The surface this binder covers is largely nonpolar: one face of a target helix, a neighbouring proline-rich loop and the edge of a strand. The target is a Bet v I/major latex protein domain-containing protein from Sordariomycetes, and the binder is a 64-residue helical minibinder. All structures and outcomes here are model predictions, untested by experiment.

Target sequence: MARTLVHKEVQSLHHQVQKVWSIISKFEAVHTWAPSVSKCIVEGEGVGAVRTVTESGITFQERLQVLEPESHTIGYRILDPTPFPMTGFHGTIHLEQNGVDETIVTWTADAESIDQQGLAIISPVMSEFIKKSISGLEETLSKS

Starting binder: MTPEEFFRLLLEVLREAPDEQLDFFAAAAKFYFEAHEKNLSPEARELYREIWDEYQERKERLAQ

In silico complex, binder last:
Amino acid sequence: MARTLVHKEVQSLHHQVQKVWSIISKFEAVHTWAPSVSKCIVEGEGVGAVRTVTESGITFQERLQVLEPESHTIGYRILDPTPFPMTGFHGTIHLEQNGVDETIVTWTADAESIDQQGLAIISPVMSEFIKKSISGLEETLSKS
Amino acid sequence: MTPEEFFRLLLEVLREAPDEQLDFFAAAAKFYFEAHEKNLSPEARELYREIWDEYQERKERLAQ
């Protein structure tokens, strides 16, 4: 069954891909750059690790699904039980070098099951969350 | 979708939402409100207040 696209964001950062990757590849450290995440506690290492995050006052768990340094891709899924009106949520961040000091960030969010009204609410909220998170990533990069 | 349309839909969905999703819809409303605050009409602000009232009333019923 095809997955439902929740939101896809493509942004340009004026930093080298390895610098961006050094931040986002640290699954346990999302709270250090994503401003809406206030707490992150991780169990395990590498693919299969589970982080318990508090995001905008909501606490839930995510599992690291994809960690591919060669393609600068990290993927995670939200685990049940979930307080969200969707199932099978997966997030993917992919980085691509574009020129000397530019990285194209592609952040994709999709779900296995979400109804039309749920999607109409979650999609714009996810868009704002991702935009705010990429801004936080830019701020973190500028401090280093 | 305009902020008025977003909040109107959210209020409708919240009224029918299962208890375990209440906090999510309240957080979603707050997050959207803050992201769009400079561009909100009086109608949108009133709808946001209605969402919060609905959320609080329902949380109070659950606490009983």
């Amino acid at each position: 069954m095809a997955r439902t696209l929740v939101h896809k964001e493509v942004q340009s950062l004026h930093h080298q891909v390895q610098k961006v990757w050094s931040i986002i590849s640290k699954f346990e450290a999302v709270h250090t750059w994503a401003p809406s995440v206030s707490k992150c506690i991780v169990e395990g290492e590498g693919v299969g690790a589970v982080r318990t995050v508090t995001e905008s006052g909501i606490t839930f768990q995510e599992r690291l699904q994809v960690l591919e340094p060669e393609s600068h891709t990290i993927g995670y899924r939200i685990l049940d039980p979930t307080p969200f009106p969707m199932t099978g949520f997966h997030g993917t961040i992919h980085l691509e070098q574009n020129g000397v000091d530019e990285t194209i960030v592609t952040w994709t969010a999709d779900a296995e099951s979400i109804d039309q009204q749920g999607l109409a609410i979650i999609s714009p909220v996810m868009s704002e969350f991702i935009k705010k998170s990429i801004s936080g990533l830019e701020e973190t990069l500028s401090k280093s | 979708m305009t902020p008025e349309e977003f909040f109107r839909l959210l209020l409708e969905v919240l009224r029918e939402a299962p208890d375990e999703q209440l906090d999510f819809f309240a957080a979603a409303a707050k997050f959207y409100f803050e992201a769009h605050e400079k561009n909100l009409s009086p109608e949108a602000r009133e709808l946001y207040r209605e969402i919060w009232d609905e959320y609080q009333e329902r949380k109070e019923r659950l606490a009983q």

The binder's first helix lies against target Gln117, Ala120, Ile121, Pro124 and Val125. Its second helix spans target Ile58, the loop at Phe84 and Pro85, and the helix from Ile121 to Lys132. Each mutant is made from, and compared with, the template, meaning the best design so far. Substituted residues always belong to the binder, and the partners they touch belong to the target.

Problem. A mutant carries E12Q, F24W and A27G. Glu12 grazes Gln117, Phe24 nestles against Phe84, Pro85 and Ile122, and Ala27 rests on Ile58. Is the set expected to enhance or reduce affinity?

Solution. It is expected to reduce affinity. Gln12 still grazes Gln117 and Trp24 adds Ile121 to its partners, but Gly27 loses Ile58. The missing methyl group, glycine's flexibility or tryptophan's bulk could be responsible.

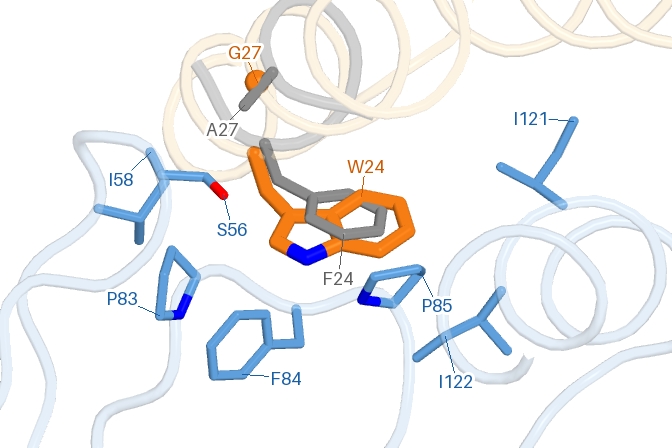
F24W and A27G near target Ile58, Phe84, Pro85 and Ile122, with old side chains gray, new ones orange and target residues blue. Throughout, dashed lines are the polar contacts of just the one model drawn; only those that persist from model to model count as bonds in the text.

Problem. Val13 contacts Gln117 and Ile121, Gln21 lies on Pro85, and Phe31 meets Glu128, Phe129 and Lys132. What is the binding verdict on V13T, Q21L and F31A?

Solution. Indifferent: no real change is predicted, so the template stays. Thr13 hydrogen-bonds to Gln117 and Leu21 spreads over Pro83, Phe84 and Pro85, while Ala31 loses contact. Gains and losses may cancel.

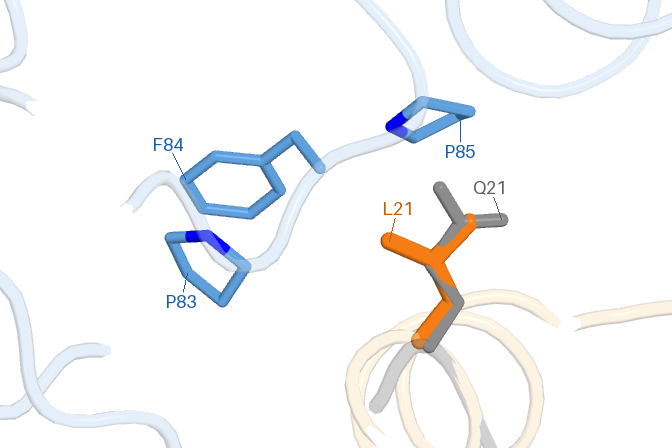
Q21L beside target Pro83, Phe84 and Pro85.

Problem. Glu20 skims Pro83, Asp23 skims Ile58, and Phe25 sits against Pro85 and Ile121. Are E20Q, D23E and F25E together deleterious to binding?

Solution. Yes, they are predicted to be deleterious. Gln20 and Glu23 remain peripheral, while Glu25 only brushes Ile121. A carboxylate is probably a poor replacement for a ring between nonpolar partners.

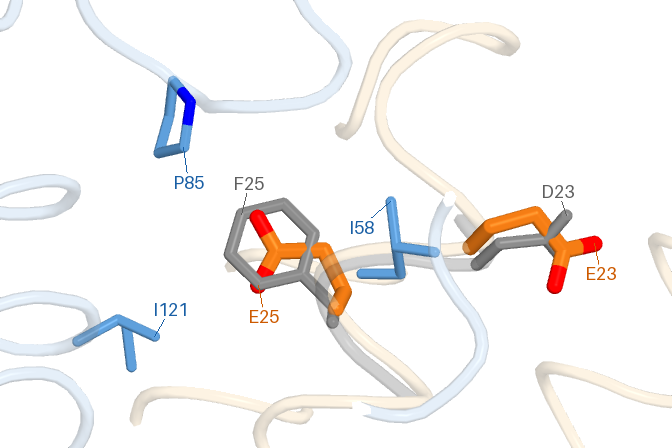
F25E and D23E with target Ile58, Pro85 and Ile121.

Problem. Asp23 borders Ile58, while Phe24 and Phe25 together cover Phe84, Pro85, Ile121 and Ile122. Do D23Y, F24L and F25M make the association less stable?

Solution. Yes, far less stable in the prediction. The mutant cannot be placed reliably on the target, so its contacts are unknown. Losing two adjacent aromatic rings is a plausible cause.

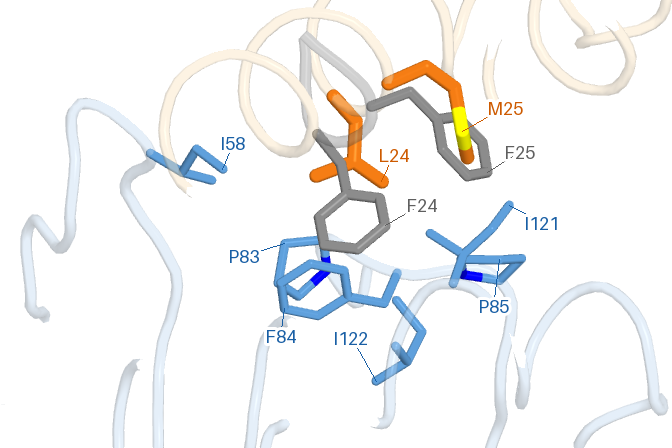
F24L and F25M with target Phe84, Pro85, Ile121 and Ile122.

Problem. Phe25 touches Pro85 and Ile121, Ala26 has no lasting partner, and Phe31 reaches Glu128, Phe129 and Lys132. Should F25Y, A26G and F31I enhance or reduce affinity?

Solution. They are expected to enhance it, and this mutant becomes the template. Tyr25 keeps both partners, Gly26 has none, and Ile31 settles on Val125 and Glu128. Binder Phe24 gains Ile121 and binder Tyr32 gains Pro124, though the first helix loses some contact. The smaller residue at 31 may let the second helix seat better, but no substitution can be credited alone.

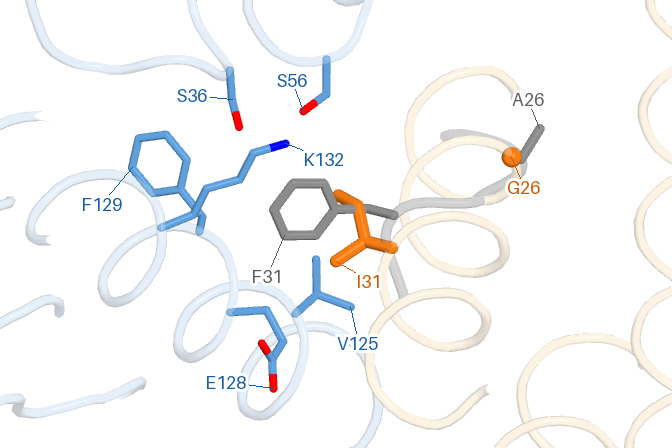
F31I and A26G with target Val125, Glu128, Phe129 and Lys132.

Problem. Gln21 now contacts Phe84 and Pro85, Tyr25 spans Pro85 and Ile121, and Tyr32 leans on Pro124. What is the verdict on Q21E, Y25F and Y32W?

Solution. Unfavorable: predicted binding is weaker. Glu21 keeps its partners and Trp32 adds Glu128, but Phe25 loses Pro85, and binder Ala28 and Ile31 leave Val125. Charge against the nonpolar loop, or extra bulk at 32, may unsettle the helix.

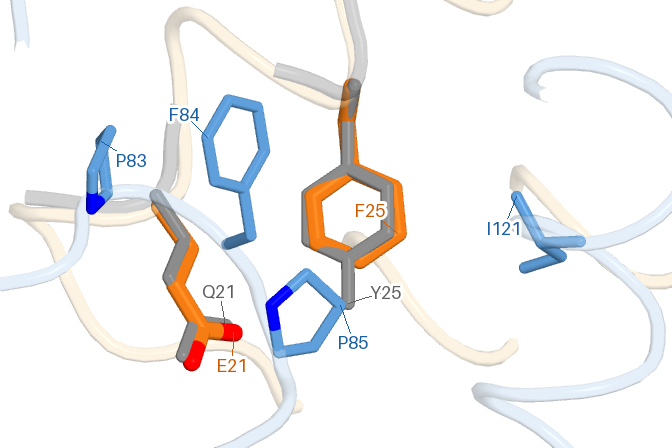
Q21E and Y25F with target Phe84, Pro85 and Ile121.

Problem. Met1 brushes Ala120, Gln21 lies along Phe84 and Pro85, and Tyr32 covers Pro124. Is the combination M1K, Q21G and Y32T deleterious to binding?

Solution. Yes, severely so by prediction. Lys1 and Thr32 have no steady partners, and Gly21 merely skims Pro83. Shortening side chains at both ends of the second helix probably removes too much support.

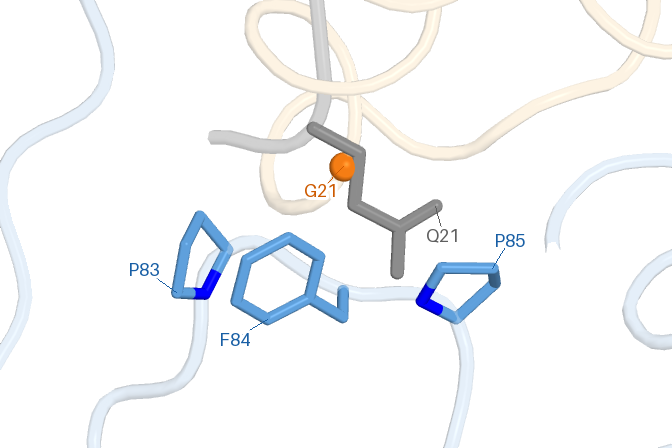
Q21G beside target Pro83, Phe84 and Pro85.

Problem. Phe6 contacts Ile121 and Pro124, Phe24 fits among Phe84, Pro85, Ile121 and Ile122, and Tyr25 spans Pro85 and Ile121. Do F6L, F24M and Y25Q destabilize the association?

Solution. Yes, the modelled association is much less stable. Leu6 keeps only Pro124, and Gln25 hardly reaches Ile121. Met24 touches Ile58, the loop and Ile122, but also misses Ile121. Removing three rings from around that isoleucine likely explains the drop.

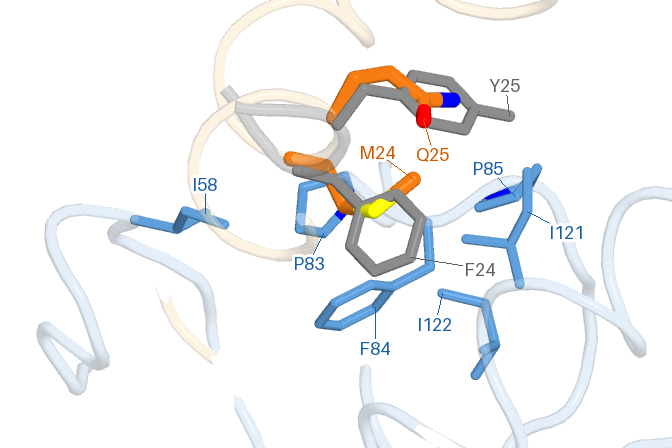
F24M and Y25Q with target Ile58, Phe84, Pro85, Ile121 and Ile122.

Problem. Phe6 rests on Ile121 and Pro124, Val13 on Gln117 and Ile121, and Glu60, in the third helix, has no partner. Are F6Y, V13S and E60A expected to enhance or reduce affinity?

Solution. They are expected to do neither, and the template stands. Tyr6 adds a hydrogen bond to the backbone of Ile121, but Ser13 only grazes that residue and binder Tyr25 loses both partners. Ala60 makes no contact. The new bond may offset lost packing.

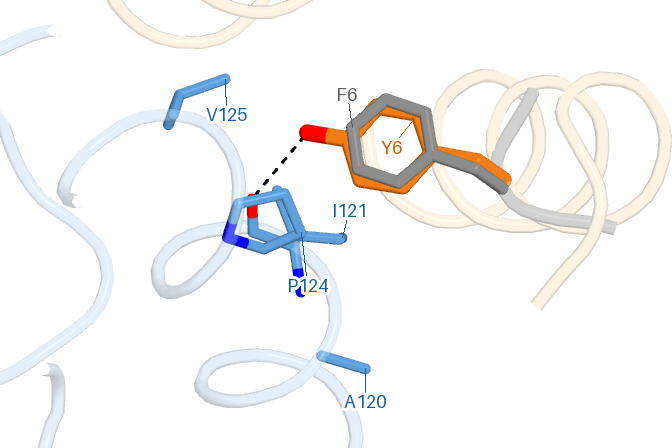
F6Y with target Ala120, Ile121, Pro124 and Val125.

Problem. Val13 meets Gln117 and Ile121, while Glu60 and Leu62 have no steady target contact. What is the verdict on V13S, E60A and L62A?

Solution. Indifferent: predicted binding is about the same. Ser13 skims its partners, neither alanine reaches the target, and binder Tyr25 again loses its contacts. Since the result is similar without Tyr6, that residue's hydrogen bond seems to make little difference in this setting.

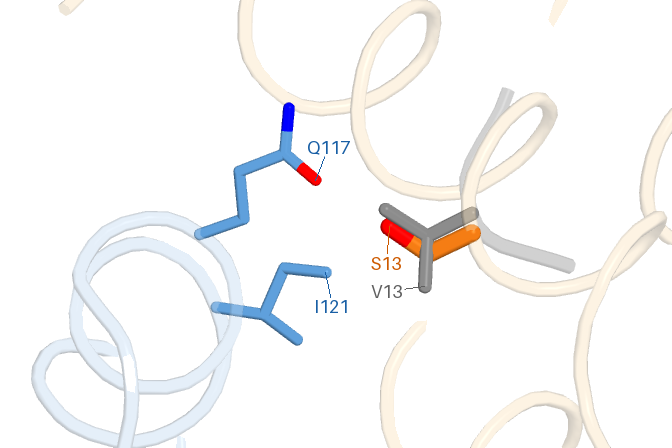
V13S beside target Gln117 and Ile121.

Problem. Glu12 and Asp23 lightly touch Gln117 and Ile58, respectively, and Phe24 joins Phe84 and Pro85 to Ile121 and Ile122. Are E12D, D23S and F24R deleterious to binding?

Solution. Yes, a large loss is predicted. The binder shifts, Asp12 loses contact and Ser23 grazes Pro83. Arg24 keeps the loop but neither isoleucine, suggesting that this hydrophobic recess cannot accommodate a charge.

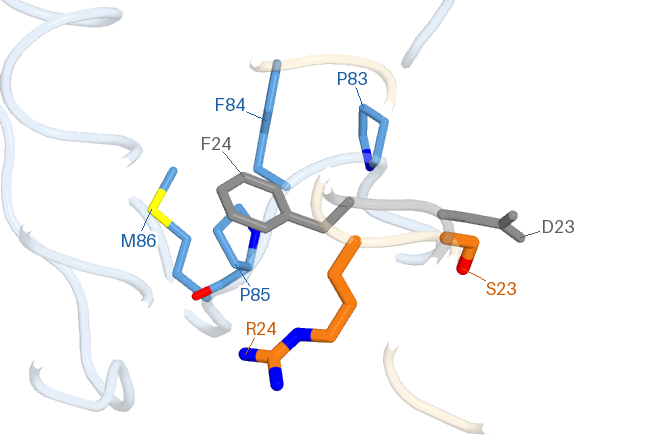
F24R and D23S near target Pro83, Phe84 and Pro85, with the old binder laid onto the new pose.

Problem. Phe6 touches Ile121 and Pro124, Gln21 touches Phe84 and Pro85, and Tyr32 touches Pro124. Do F6W, Q21M and Y32R make the association less stable?

Solution. Yes, computed stability falls. Yet Trp6 hydrogen-bonds to the backbone of Ala120 and Ile121, Met21 adds Pro83, and Arg32 forms a salt bridge with Glu128. Trp6 does give up Pro124, and binder Tyr25 loses Pro85, but the contacts do not clearly explain the result.

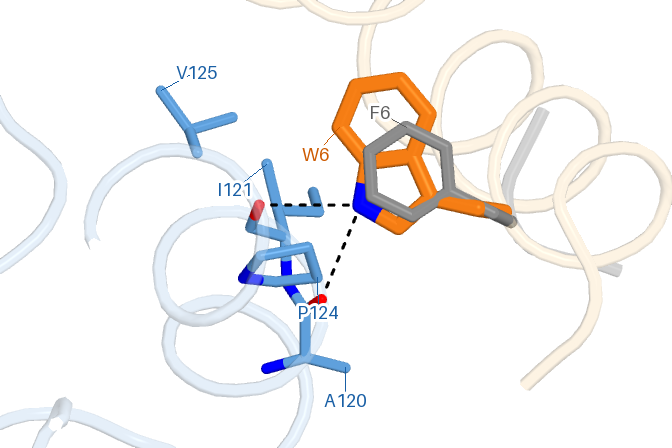
F6W with target Ala120, Ile121, Pro124 and Val125.

Problem. Glu12 grazes Gln117, Val13 contacts Gln117 and Ile121, and Glu20 grazes Pro83. Should E12K, V13S and E20Y enhance or reduce affinity?

Solution. Neither effect is expected, so none is kept. Lys12 and Ser13 both hydrogen-bond to Gln117, Tyr20 skims Thr82 and Pro83, and binder Tyr25 again loses its partners. Such exposed bonds probably gain little over bonds to water.

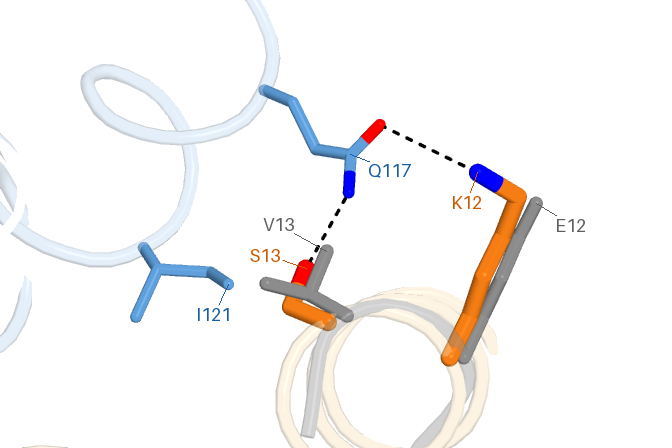
V13S and E12K beside target Gln117 and Ile121.

Problem. Leu9 lies against Gln117 and Ile121, Leu10 against Ile121, and Glu20 at the fringe of Pro83. What is the verdict on L9N, L10M and E20K?

Solution. Unfavorable: weaker binding is predicted. Asn9 hydrogen-bonds to Gln117, both it and Met10 still touch Ile121, and Lys20 stays peripheral. A polar amide may cover the isoleucine less well than leucine does.

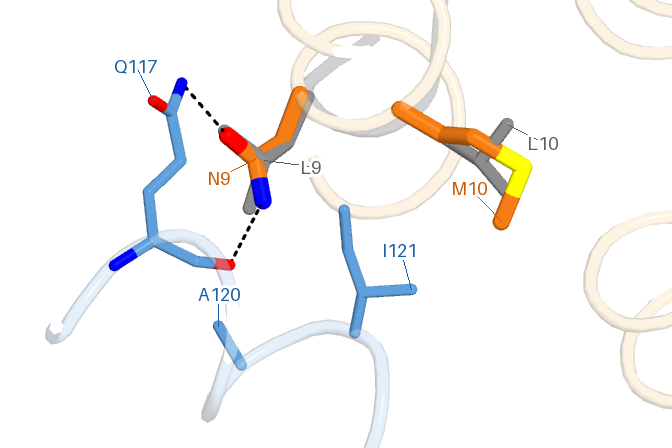
L9N and L10M with target Gln117, Ala120 and Ile121.

Problem. Phe6 contacts Ile121 and Pro124, Leu10 contacts Ile121, and Glu20 brushes Pro83. Are F6Y, L10V and E20R deleterious to binding?

Solution. No, they are predicted to be advantageous, and this mutant becomes the template. Tyr6 keeps its packing and hydrogen-bonds to the Ile121 backbone, Val10 retains Ile121, and Arg20 grazes Thr82 and Pro83. Binder Tyr25 keeps its partners this time. The bond may help when the surrounding packing survives, although Val10 or Arg20 could also account for the gain.

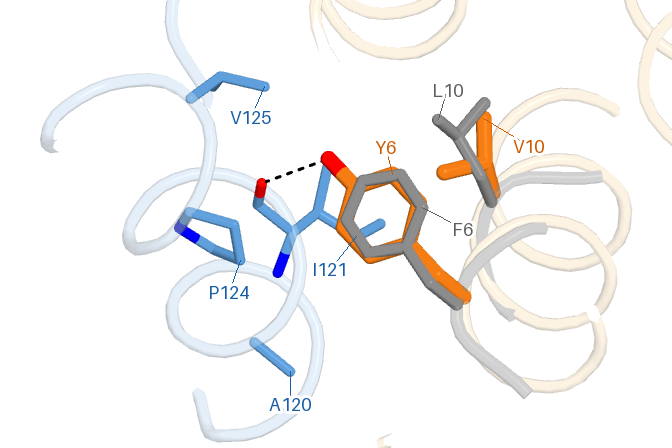
F6Y and L10V with target Ala120, Ile121, Pro124 and Val125.

Problem. Gln21 rests on Phe84 and Pro85, Phe24 on those residues plus Ile121 and Ile122, and Ala27 on Ile58. Do Q21M, F24Y and A27I destabilize the association?

Solution. Yes, predicted stability drops sharply. Met21 adds Pro83, Tyr24 adds Ile58 and Ile27 adds Ser56, while binder Ala28 loses Val125. Extra bulk may prop the helix away, or the tyrosine hydroxyl may be buried without a partner.

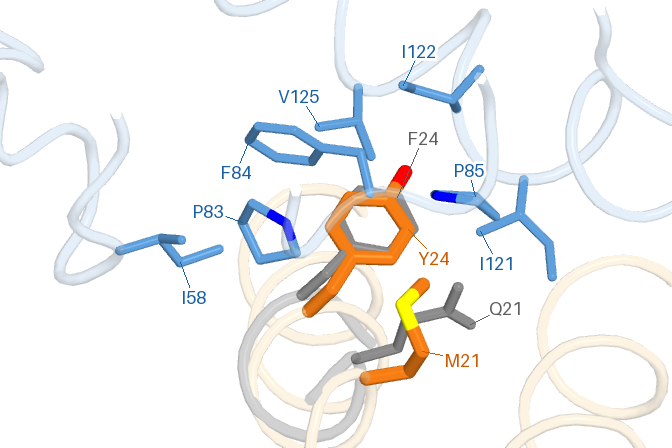
F24Y and Q21M with target Ile58, Pro83, Phe84, Pro85 and Ile122.

Problem. Asp23 skims Ile58, Phe24 bridges the loop to Ile121 and Ile122, and Tyr32 leans on Pro124. Are D23V, F24L and Y32I expected to enhance or reduce affinity?

Solution. A reduction is expected. Val23 stays marginal and Ile32 keeps Pro124, but Leu24 misses Ile121, and binder Gln21 and Tyr25 slip off the loop. Leucine probably fills the recess less completely than phenylalanine.

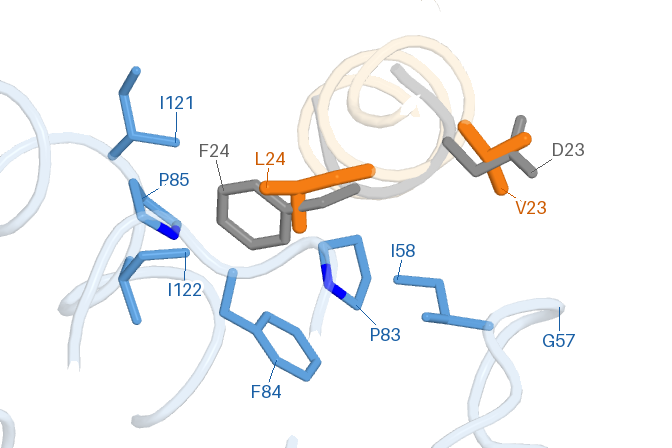
F24L and D23V with target Ile58, Phe84, Pro85, Ile121 and Ile122.

Problem. Val10 touches Ile121, Glu12 grazes Gln117, and Ala28 sits against Val125. What is the verdict on V10T, E12Q and A28H?

Solution. Strongly unfavorable: predicted binding is much weaker. Thr10 scarcely reaches Ile121, and Gln12 remains marginal. His28 still meets Val125, but binder Ile31 trades Glu128 for Ser56. Histidine may crowd a space suited to alanine, while threonine makes a nonpolar contact more polar.

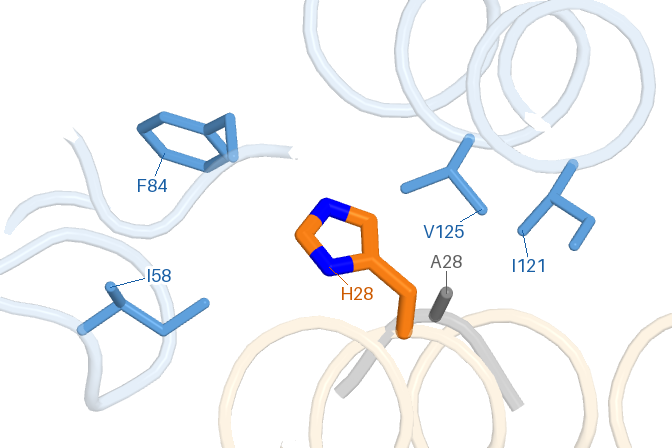
A28H with target Ile58, Phe84, Ile121 and Val125.

Problem. Met1 brushes Ala120, Phe24 contacts Phe84, Pro85, Ile121 and Ile122, and Ala35 lies against Glu128. Are M1E, F24K and A35R deleterious to binding?

Solution. Yes, highly deleterious in the prediction. The binder shifts, Glu1 grazes Pro124, and Lys24 touches only the loop, as Arg24 did. Arg35 ends up near the like-charged Lys132. Both new positive charges appear poorly placed.

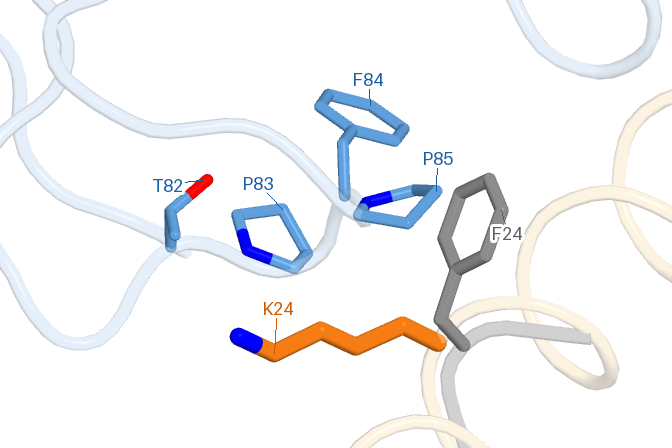
F24K near target Pro83, Phe84 and Pro85, with the old binder laid onto the new pose.

The best design overall carries F6Y, L10V, E20R, F25Y, A26G and F31I. It is predicted to bind far better than the starting binder, with a confidently modelled interface.

Final binder: MTPEEYFRLVLEVLREAPDRQLDFYGAAAKIYFEAHEKNLSPEARELYREIWDEYQERKERLAQ

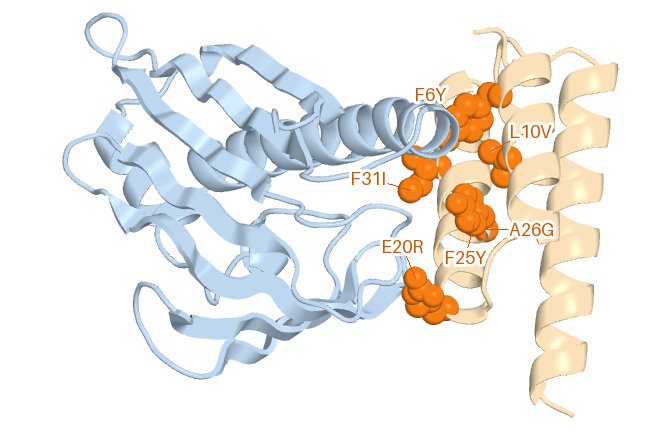
The final complex, with the target pale blue, the binder pale orange and side chains that differ from the start as orange spheres.

The predictions favor close nonpolar coverage of target Ile121 and the Phe84–Pro85 loop. Binder Phe24 appears central, since every mutant replacing it fares worse, though always alongside other substitutions. Tyrosines suit binder position 25, between target Pro85 and Ile121; position 6, which can bond to the Ile121 backbone; and position 32, over target Pro124. On the binder, aliphatic side chains are favored at 9, 10 and 31, alanine at 27, 28 and 35, and glutamine at 21, while 13 tolerates small polar residues.

The predictions disfavor charge at binder positions 24 and 25, bulk at 27 and 28, shortening 21 and 32 together, and a positive charge near target Lys132. Added contacts at the rim do not reliably improve predicted binding, so they are not worth a loss of nonpolar packing at the centre.